The binder covers a patch near the C-terminus of a glutaredoxin domain-containing protein from Actinomycetota: a helix bearing both acidic and hydrophobic side chains, a neighbouring strand and the chain's tail. All structures and outcomes here are computed predictions, with no assay behind them.

Target sequence: MPGRFTGRRGQTEPMATGSEVIVYWRPGCGFCHKLFQRFDRAGIERTERNIWEDPEARAYLRTVTGGNETVPTVVVGGQVLVNPRPEEVVALVELGL

Starting antibody Fv: VH: EVQLQQSGAELVKPGASVKLSCTASGFTITKYLMHWVKQRPEKGLEWIGRIYAKYGLIKYDPKFQDKATITADTSSNTAYLQLSSLTSEDTAVYYCAGQGRRYREYWGQGTTLTVSS VL: DIQMTQSPASLSASVGETVTITCRASGNIGYLLAWYQQKQGKSPQLLVYNANRLADGVPSRFSGSGSGTQYSLKINSLQPEDFGSYYCQHYSFTIWTFGGGTKLEIK

In silico complex, binder last:
Amino acid sequence: MPGRFTGRRGQTEPMATGSEVIVYWRPGCGFCHKLFQRFDRAGIERTERNIWEDPEARAYLRTVTGGNETVPTVVVGGQVLVNPRPEEVVALVELGL
Amino acid sequence: EVQLQQSGAELVKPGASVKLSCTASGFTITKYLMHWVKQRPEKGLEWIGRIYAKYGLIKYDPKFQDKATITADTSSNTAYLQLSSLTSEDTAVYYCAGQGRRYREYWGQGTTLTVSS
Amino acid sequence: DIQMTQSPASLSASVGETVTITCRASGNIGYLLAWYQQKQGKSPQLLVYNANRLADGVPSRFSGSGSGTQYSLKINSLQPEDFGSYYCQHYSFTIWTFGGGTKLEIK
Repeated sequence: MPGRFTGRRGQTEPMATGSEVIVYWRPGCGFCHKLFQRFDRAGIERTERNIWEDPEARAYLRTVTGGNETVPTVVVGGQVLVNPRPEEVVALVELGL
Repeated sequence: EVQLQQSGAELVKPGASVKLSCTASGFTITKYLMHWVKQRPEKGLEWIGRIYAKYGLIKYDPKFQDKATITADTSSNTAYLQLSSLTSEDTAVYYCAGQGRRYREYWGQGTTLTVSS
Repeated sequence: DIQMTQSPASLSASVGETVTITCRASGNIGYLLAWYQQKQGKSPQLLVYNANRLADGVPSRFSGSGSGTQYSLKINSLQPEDFGSYYCQHYSFTIWTFGGGTKLEIK
């Protein structure tokens, strides 16, 4: 799904609409592929931001990870999850948290 | 009617273990995060941890990592908190809370645990 | 990780007064903050979530505000039923972190 939303975690008005899932990733990332496979099984729509092709996404990732650019990093419901277990993200989406 | 019913007060000796229960009616615990919270009179509310029973996802506050065990039984719609190696510091009221969609939140009535020598 | 510092620890006020309770986070928590009320002998009840959204059934005299690291709960025109303890709470990835609490007492 193309990136339609690149909002910052917690820098904007509290939850104006439903949750949007954004995943920061890079080619060759095994954890990223496992995350995408699990999301596909759960039917989770998301915006995928490839940090090797998108300087703004990479800059944001540096900000929220303290400079180490860990991937995958998932933003959902205003929350930033660094290298989460896929099921934890699925749980947040299902619970609308 | 939605309710979280917690097990009754416990009086136990130091060194023992105890398992507290929290049974939901009016909703299914697999659709909620089930949290446990400790309250001593002088320390306010302390988060112990939570479980998302649908996937068995458990997290603890590090302070309770070696003290508490959170489990759930989906067939009985019940979450559990087990506390081990009890000391006087474990004397408190323990609450369960269910956190669901649209920030719906339900709290049990609390269980008083007294650890007395 | 994130620590919540709540102030004041206790507060005395009369019915009809307006009071403000504050909560400071050790880092930016991005509106992921709730307020709870706990009356003597009862379980906590959610008042505010996402910093400024009232939970269902909460009177409009309660309001939350703030951003970044600084958040406040304001109670306009105190009613007798408003006396009790109040807690702020940061939540992130289903983890809860409570502030130390504020006991609101009748003057």

Binder residues are marked HC (heavy chain) or LC (light chain) and numbered sequentially along each chain. Unmarked residues are the target's. Each candidate is made from, and compared with, the best design so far: the incumbent.

## Candidate 1

Q: Would you expect HC tyrosine 52 to glutamate to loosen the binder's hold?

A: Yes, the predicted hold is far weaker, and no reliable pose emerges. In CDR-H2, HC Tyr52 rests against Ala91 and Leu95 and hydrogen-bonds to Glu94. Glutamate probably fails by removing the ring and putting a negative charge beside an acid.

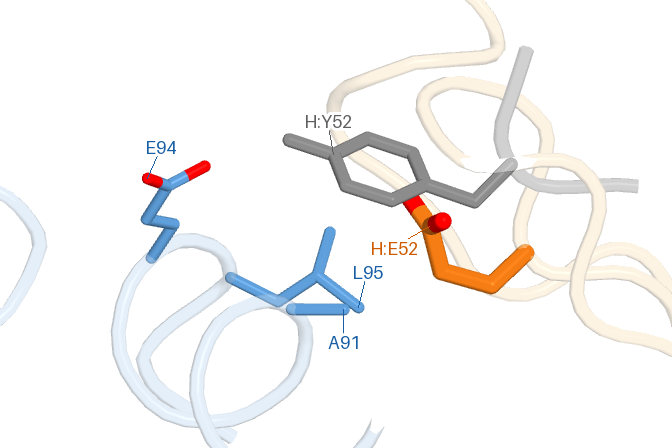
HC tyrosine 52 to glutamate beside Ala91, Glu94 and Leu95, with the old side chain gray, the new one orange and target residues blue. The close-ups each come from a single predicted structure, whose polar contacts are dashed; a bond that most other predictions lack is treated as absent in the text.

## Candidate 2

Q: Is LC phenylalanine 93 to methionine something I'd regret ordering?

A: Not really; predicted binding is about the same. The pose shifts and this CDR-L3 residue loses Leu92, but keeps its contact with Leu81 and its backbone hydrogen bond to Gln79. A flexible hydrophobic side chain seems an adequate substitute.

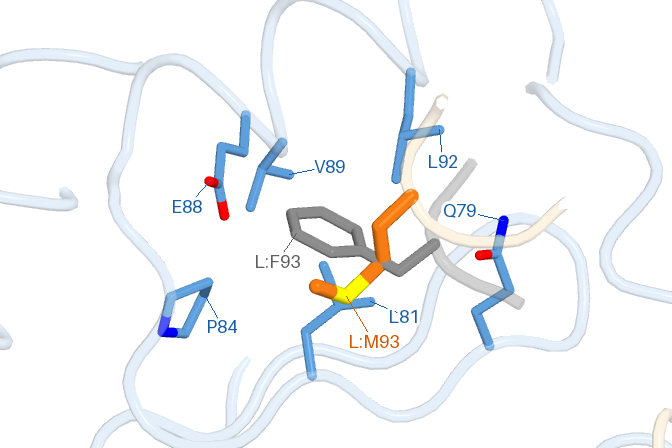
LC phenylalanine 93 to methionine, with Gln79, Leu81 and Leu92.

## Candidate 3

Q: Assess whether LC isoleucine 29 to leucine damages binding.

A: It doesn't; computed binding is stable. The pose moves, but neither of these similar side chains makes a lasting target contact from CDR-L1.

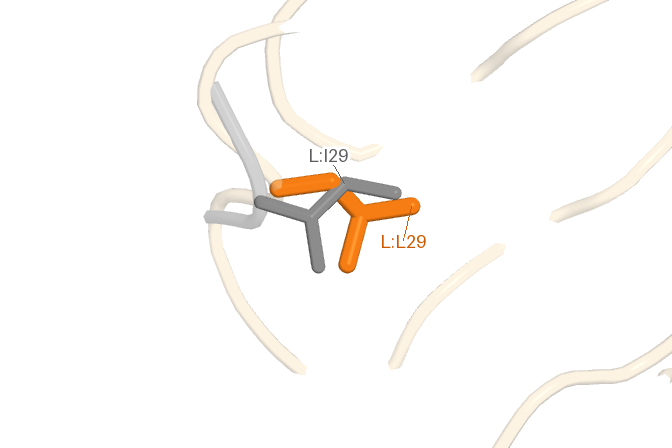
LC isoleucine 29 to leucine, with the old binder overlaid on the new pose and no target residue close enough to draw.

## Candidate 4

Q: Would HC tyrosine 32 to serine, tyrosine 52 to phenylalanine and lysine 59 to histidine loosen the hold?

A: No, the modelled hold barely changes. HC Phe52 keeps Ala91 and Leu95 without the hydrogen bond to Glu94, suggesting the ring matters more than the hydroxyl. HC His59 gives up a salt bridge to Glu88 but also removes a like charge near Arg85, which may compensate. HC position 32 only grazes Leu95 either way. In the shifted pose, HC Tyr55 and LC Phe93 gain Ala91, and the latter loses Leu81.

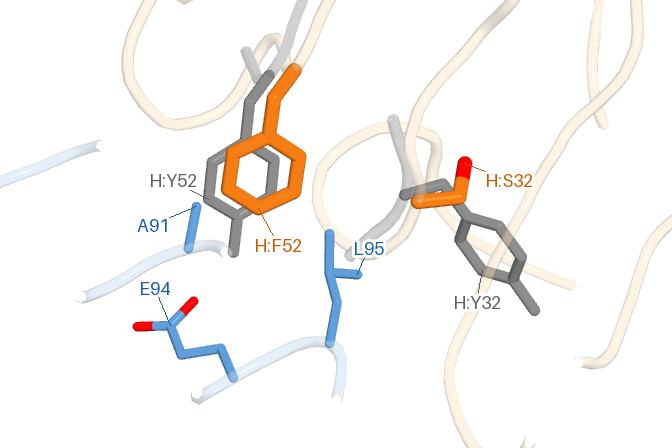
HC tyrosine 52 to phenylalanine and tyrosine 32 to serine, with Ala91, Glu94 and Leu95.

## Candidate 5

Q: Would I regret ordering LC asparagine 52 to arginine?

A: Not really; predicted binding is essentially unchanged. The asparagine in CDR-L2 has no steady partner, while arginine forms a salt bridge with Glu13. This pairing lies outside the main patch, where exposure to water may limit its value.

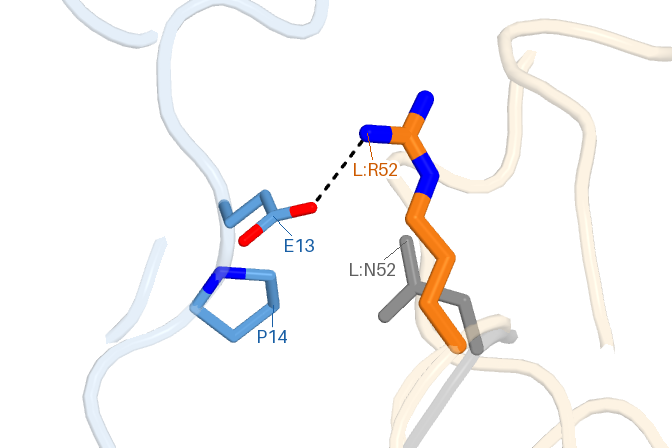
LC asparagine 52 to arginine, with Glu13 and Pro14.

## Candidate 6

Q: Assess whether HC tyrosine 52 to arginine, with LC asparagine 50 to tyrosine and arginine 53 to lysine, damages binding.

A: It does; predicted binding suffers severely, with no dependable pose. In the incumbent, LC Asn50 has no stable contact and LC Arg53 only brushes Ala16. Losing the HC Tyr52 ring is the likeliest cause, though this candidate cannot separate the replacements.

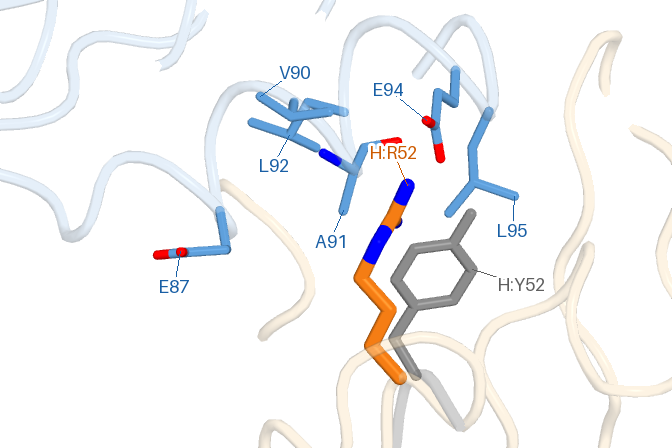
HC tyrosine 52 to arginine, overlaid on the earlier pose, with Ala91, Glu94 and Leu95.

## Candidate 7

Q: Would you expect HC tyrosine 52 to asparagine and LC tyrosine 31 to arginine to loosen the hold?

A: Yes, the computed hold weakens sharply and the pose is uncertain. Asparagine is probably too short and polar to cover Ala91 and Leu95. The replacement of LC Tyr31, which lies against Gly10 in the incumbent, may also contribute.

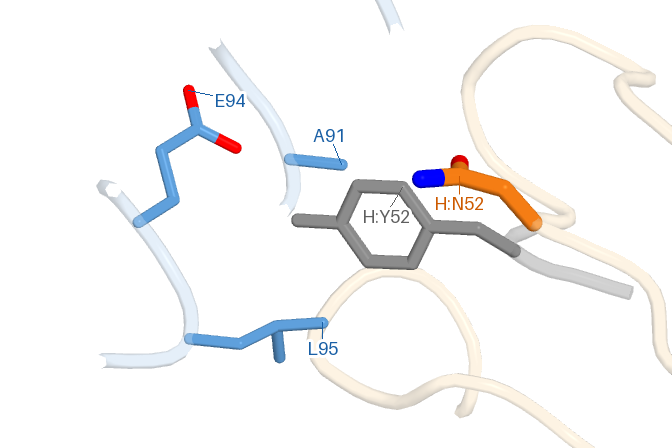
HC tyrosine 52 to asparagine, overlaid on the earlier pose, with Ala91, Glu94 and Leu95.

## Candidate 8

Q: Are HC lysine 54 to threonine and tyrosine 55 to methionine replacements I'd regret?

A: Probably; predicted binding gets worse. HC Thr54 loses the salt bridge to Glu94. HC Met55 keeps Glu87 and gains Ala91, but gives up Val90 and the tyrosine's packing and hydrogen bond with Glu94. As the pose shifts, HC Arg101 leaves Glu94's backbone and Leu95 for Gly96. Stripping Glu94 of these partners plausibly explains the decline.

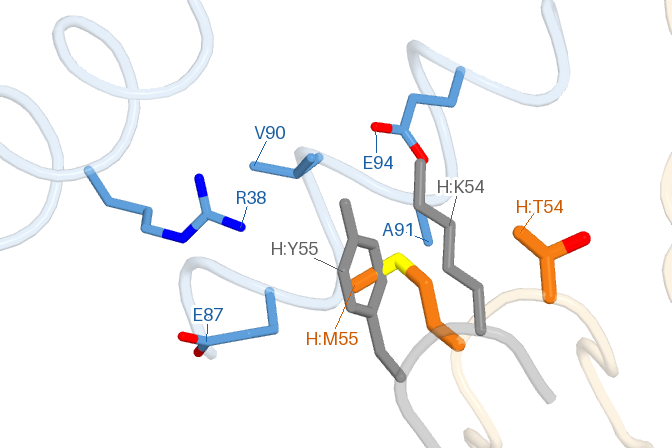
HC tyrosine 55 to methionine and lysine 54 to threonine, with Glu87, Val90, Ala91 and Glu94.

## Candidate 9

Q: Assess whether HC tyrosine 55 to asparagine, with LC leucine 32 to valine and arginine 53 to phenylalanine, damages binding.

A: It does; modelled binding drops steeply, leaving no trustworthy pose. HC Tyr55 spans Glu87, Val90 and Glu94, and LC Leu32 touches Gln79, so smaller side chains may leave gaps at both sites. LC Arg53 has only its faint contact with Ala16 to lose. No replacement can be blamed alone.

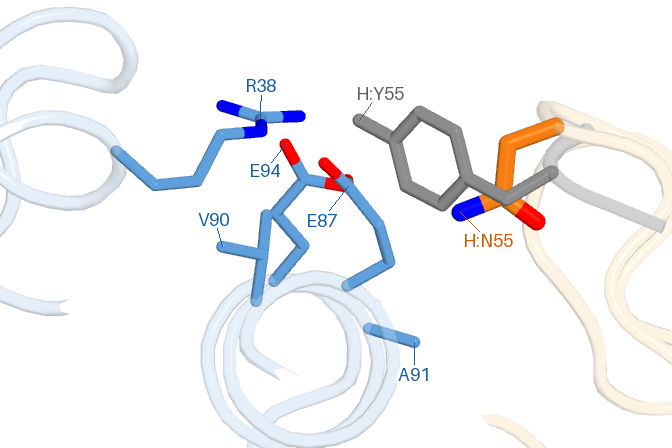
HC tyrosine 55 to asparagine, with Glu87, Val90 and Glu94.

## Candidate 10

Q: Would HC tyrosine 52 to arginine, by itself, loosen the hold?

A: Yes, the predicted hold is far weaker, without a credible pose. This replacement is therefore enough to account for candidate 6. Arginine could in principle pair with Glu94, but apparently cannot stand in for an aromatic ring over Ala91 and Leu95.

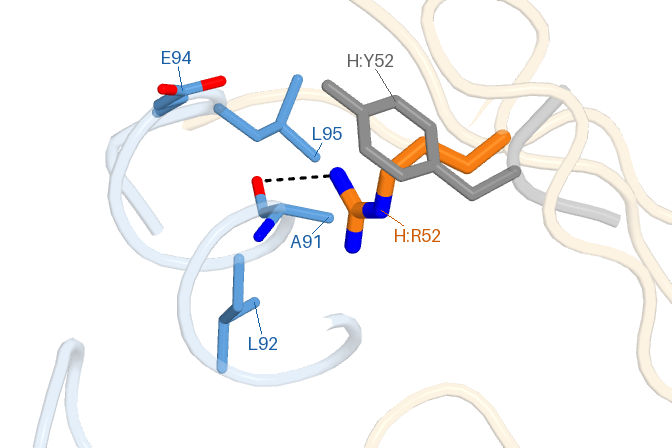
HC tyrosine 52 to arginine, with Ala91, Leu92, Glu94 and Leu95.

## Candidate 11

Q: Would I regret ordering HC alanine 53 to serine with tyrosine 103 to phenylalanine?

A: No, predicted binding improves, and this becomes the incumbent. HC position 53 makes no steady contact either way, and both rings at HC 103, in CDR-H3, lie against Leu97. Dropping the hydroxyl may suit that hydrophobic neighbour, but the contacts are unchanged and neither replacement is tested alone.

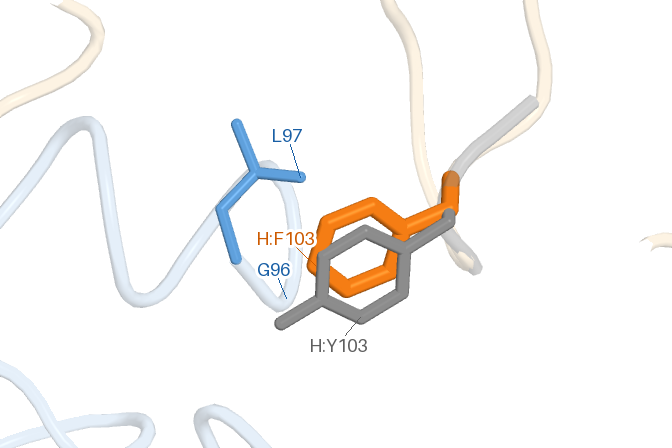
HC tyrosine 103 to phenylalanine, with Gly96 and Leu97.

## Candidate 12

Q: Assess whether HC glutamine 99 to threonine and glycine 100 to aspartate damage binding.

A: They do; computed binding suffers. HC Gln99 packs against Leu97, which the shorter threonine scarcely reaches. HC Asp100 skims Leu95 and Leu97 as glycine does, but brings a charge near them and may constrain the loop. The pose shifts, with HC Tyr55 and LC Phe93 gaining Ala91 and the latter losing Leu81.

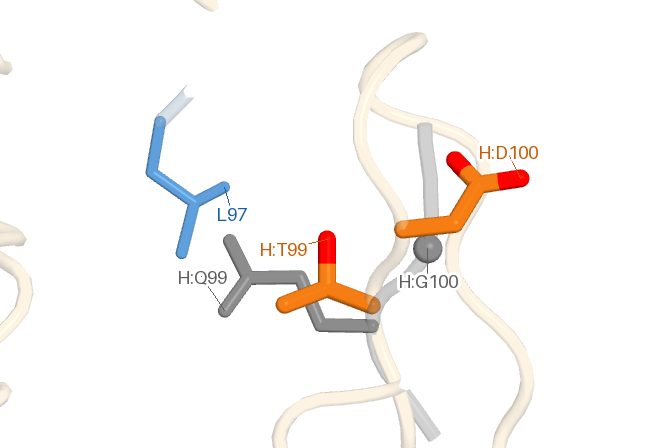
HC glutamine 99 to threonine and glycine 100 to aspartate beside Leu97, with the old binder overlaid on the new pose.

## Candidate 13

Q: Would you expect HC threonine 28 to serine to loosen the hold?

A: No, the predicted hold is much the same, so the incumbent stays. This CDR-H1 position has no steady target contact with or without the methyl group.

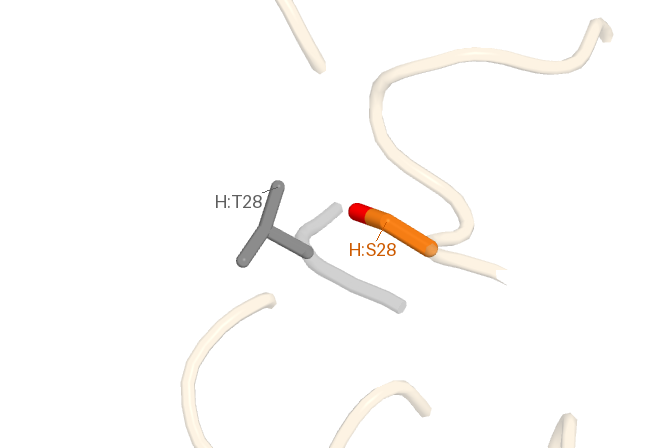
HC threonine 28 to serine, with no target residue close enough to draw.

## Candidate 14

Q: Is LC tyrosine 31 to isoleucine something I'd regret ordering?

A: No, modelled binding improves, making this the incumbent. The tyrosine no longer has a steady contact by this stage, and isoleucine makes none either. HC Tyr55 and LC Phe93 gain Ala91, while HC Lys59 loses its salt bridge to Glu88 and LC Phe93 loses Leu81. These mixed changes do not clearly explain the gain.

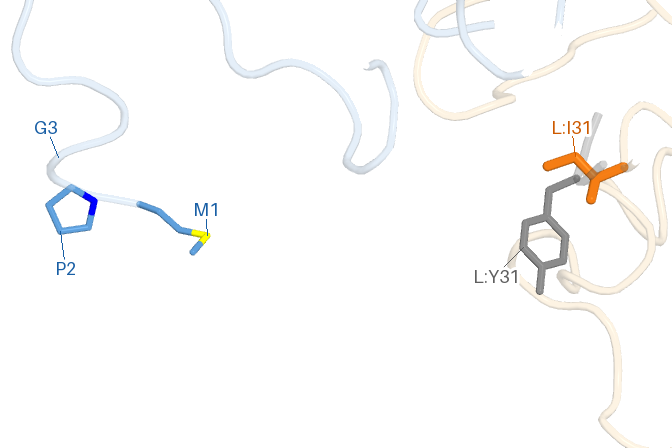
LC tyrosine 31 to isoleucine, with Met1, Pro2 and Gly3.

## Candidate 15

Q: Assess whether HC threonine 28 to serine, with LC alanine 51 to threonine and tyrosine 91 to histidine, damages binding.

A: It doesn't; predicted binding improves, and all three enter the incumbent. Only LC His91 reaches the target, just brushing Gln79. Elsewhere, HC Lys59 regains Glu88, LC Phe93 regains Leu81 and LC Leu32 picks up Gly78. The benefit may be indirect, and since HC Ser28 alone made little difference earlier, the LC pair is the likelier source.

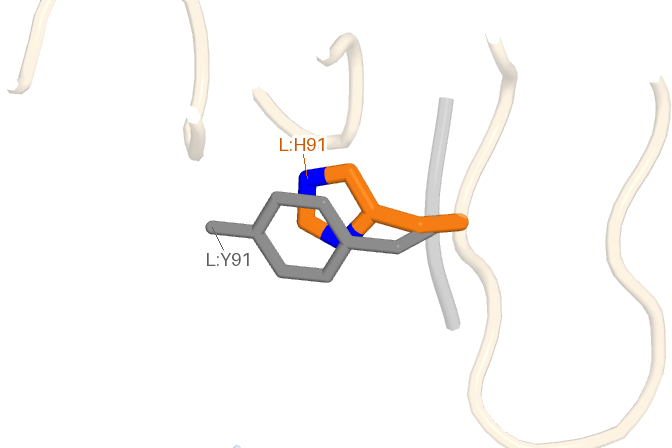
LC tyrosine 91 to histidine, with no target residue close enough to draw.

## Candidate 16

Q: Would HC leucine 57 to isoleucine and arginine 101 to leucine, with LC serine 92 to alanine, loosen the hold?

A: Yes, the computed hold is far weaker. HC Ile57 keeps Glu87 and Glu88, and LC Ala92 still grazes Gln79. HC Leu101 retains Leu95 but loses arginine's hydrogen bond to the Glu94 backbone, while LC Phe93 slips off Leu81. That bond near the helix end is the leading suspect, though it is not tested alone.

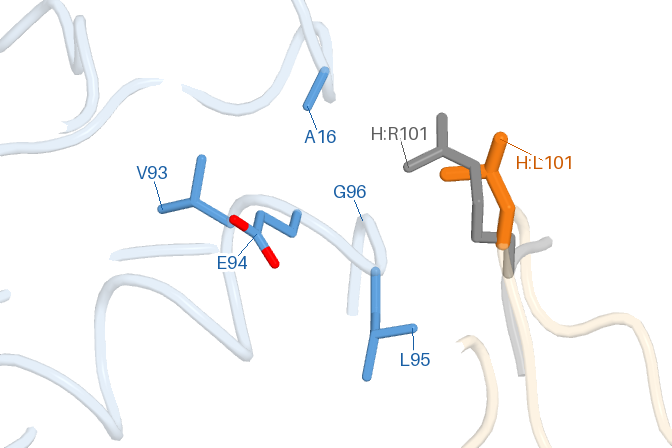
HC arginine 101 to leucine, with Val93, Glu94, Leu95 and Gly96.

## What the target wants

Candidate 15 is the best overall, with a confidently modelled interface and far better predicted binding than the start. It carries HC Ser28, Ser53 and Phe103, and LC Ile31, Thr51 and His91.

Final sequence: VH: EVQLQQSGAELVKPGASVKLSCTASGFSITKYLMHWVKQRPEKGLEWIGRIYSKYGLIKYDPKFQDKATITADTSSNTAYLQLSSLTSEDTAVYYCAGQGRRFREYWGQGTTLTVSS VL: DIQMTQSPASLSASVGETVTITCRASGNIGILLAWYQQKQGKSPQLLVYNTNRLADGVPSRFSGSGSGTQYSLKINSLQPEDFGSYYCQHHSFTIWTFGGGTKLEIK

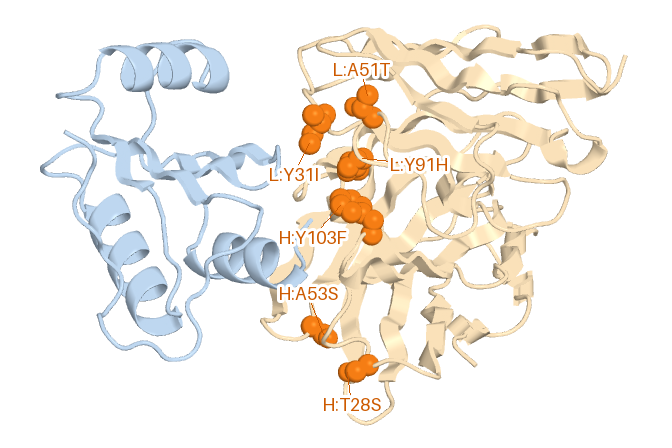
The final complex, with the target pale blue, the binder pale orange and side chains that differ from the start as orange spheres.

The predictions favor an aromatic ring at HC 52 over Ala91 and Leu95, and hydrogen-bond donors around Glu94: HC Lys54, Tyr55 and Arg101. At the tail, they favor HC Gln99 and Phe103 against Leu97, with HC Leu33 covering both Leu95 and Leu97. Along the strand, they favor a sizeable hydrophobic side chain at LC 93, with LC Ile31 and Leu32 beside Gly78 in the final model. Salt bridges to Glu88 or Glu13 appear optional.

They argue most clearly against charged side chains at HC 52. On evidence from combined replacements, they also discourage removing Glu94's partners, shortening HC Gln99 or adding a charge at HC 100.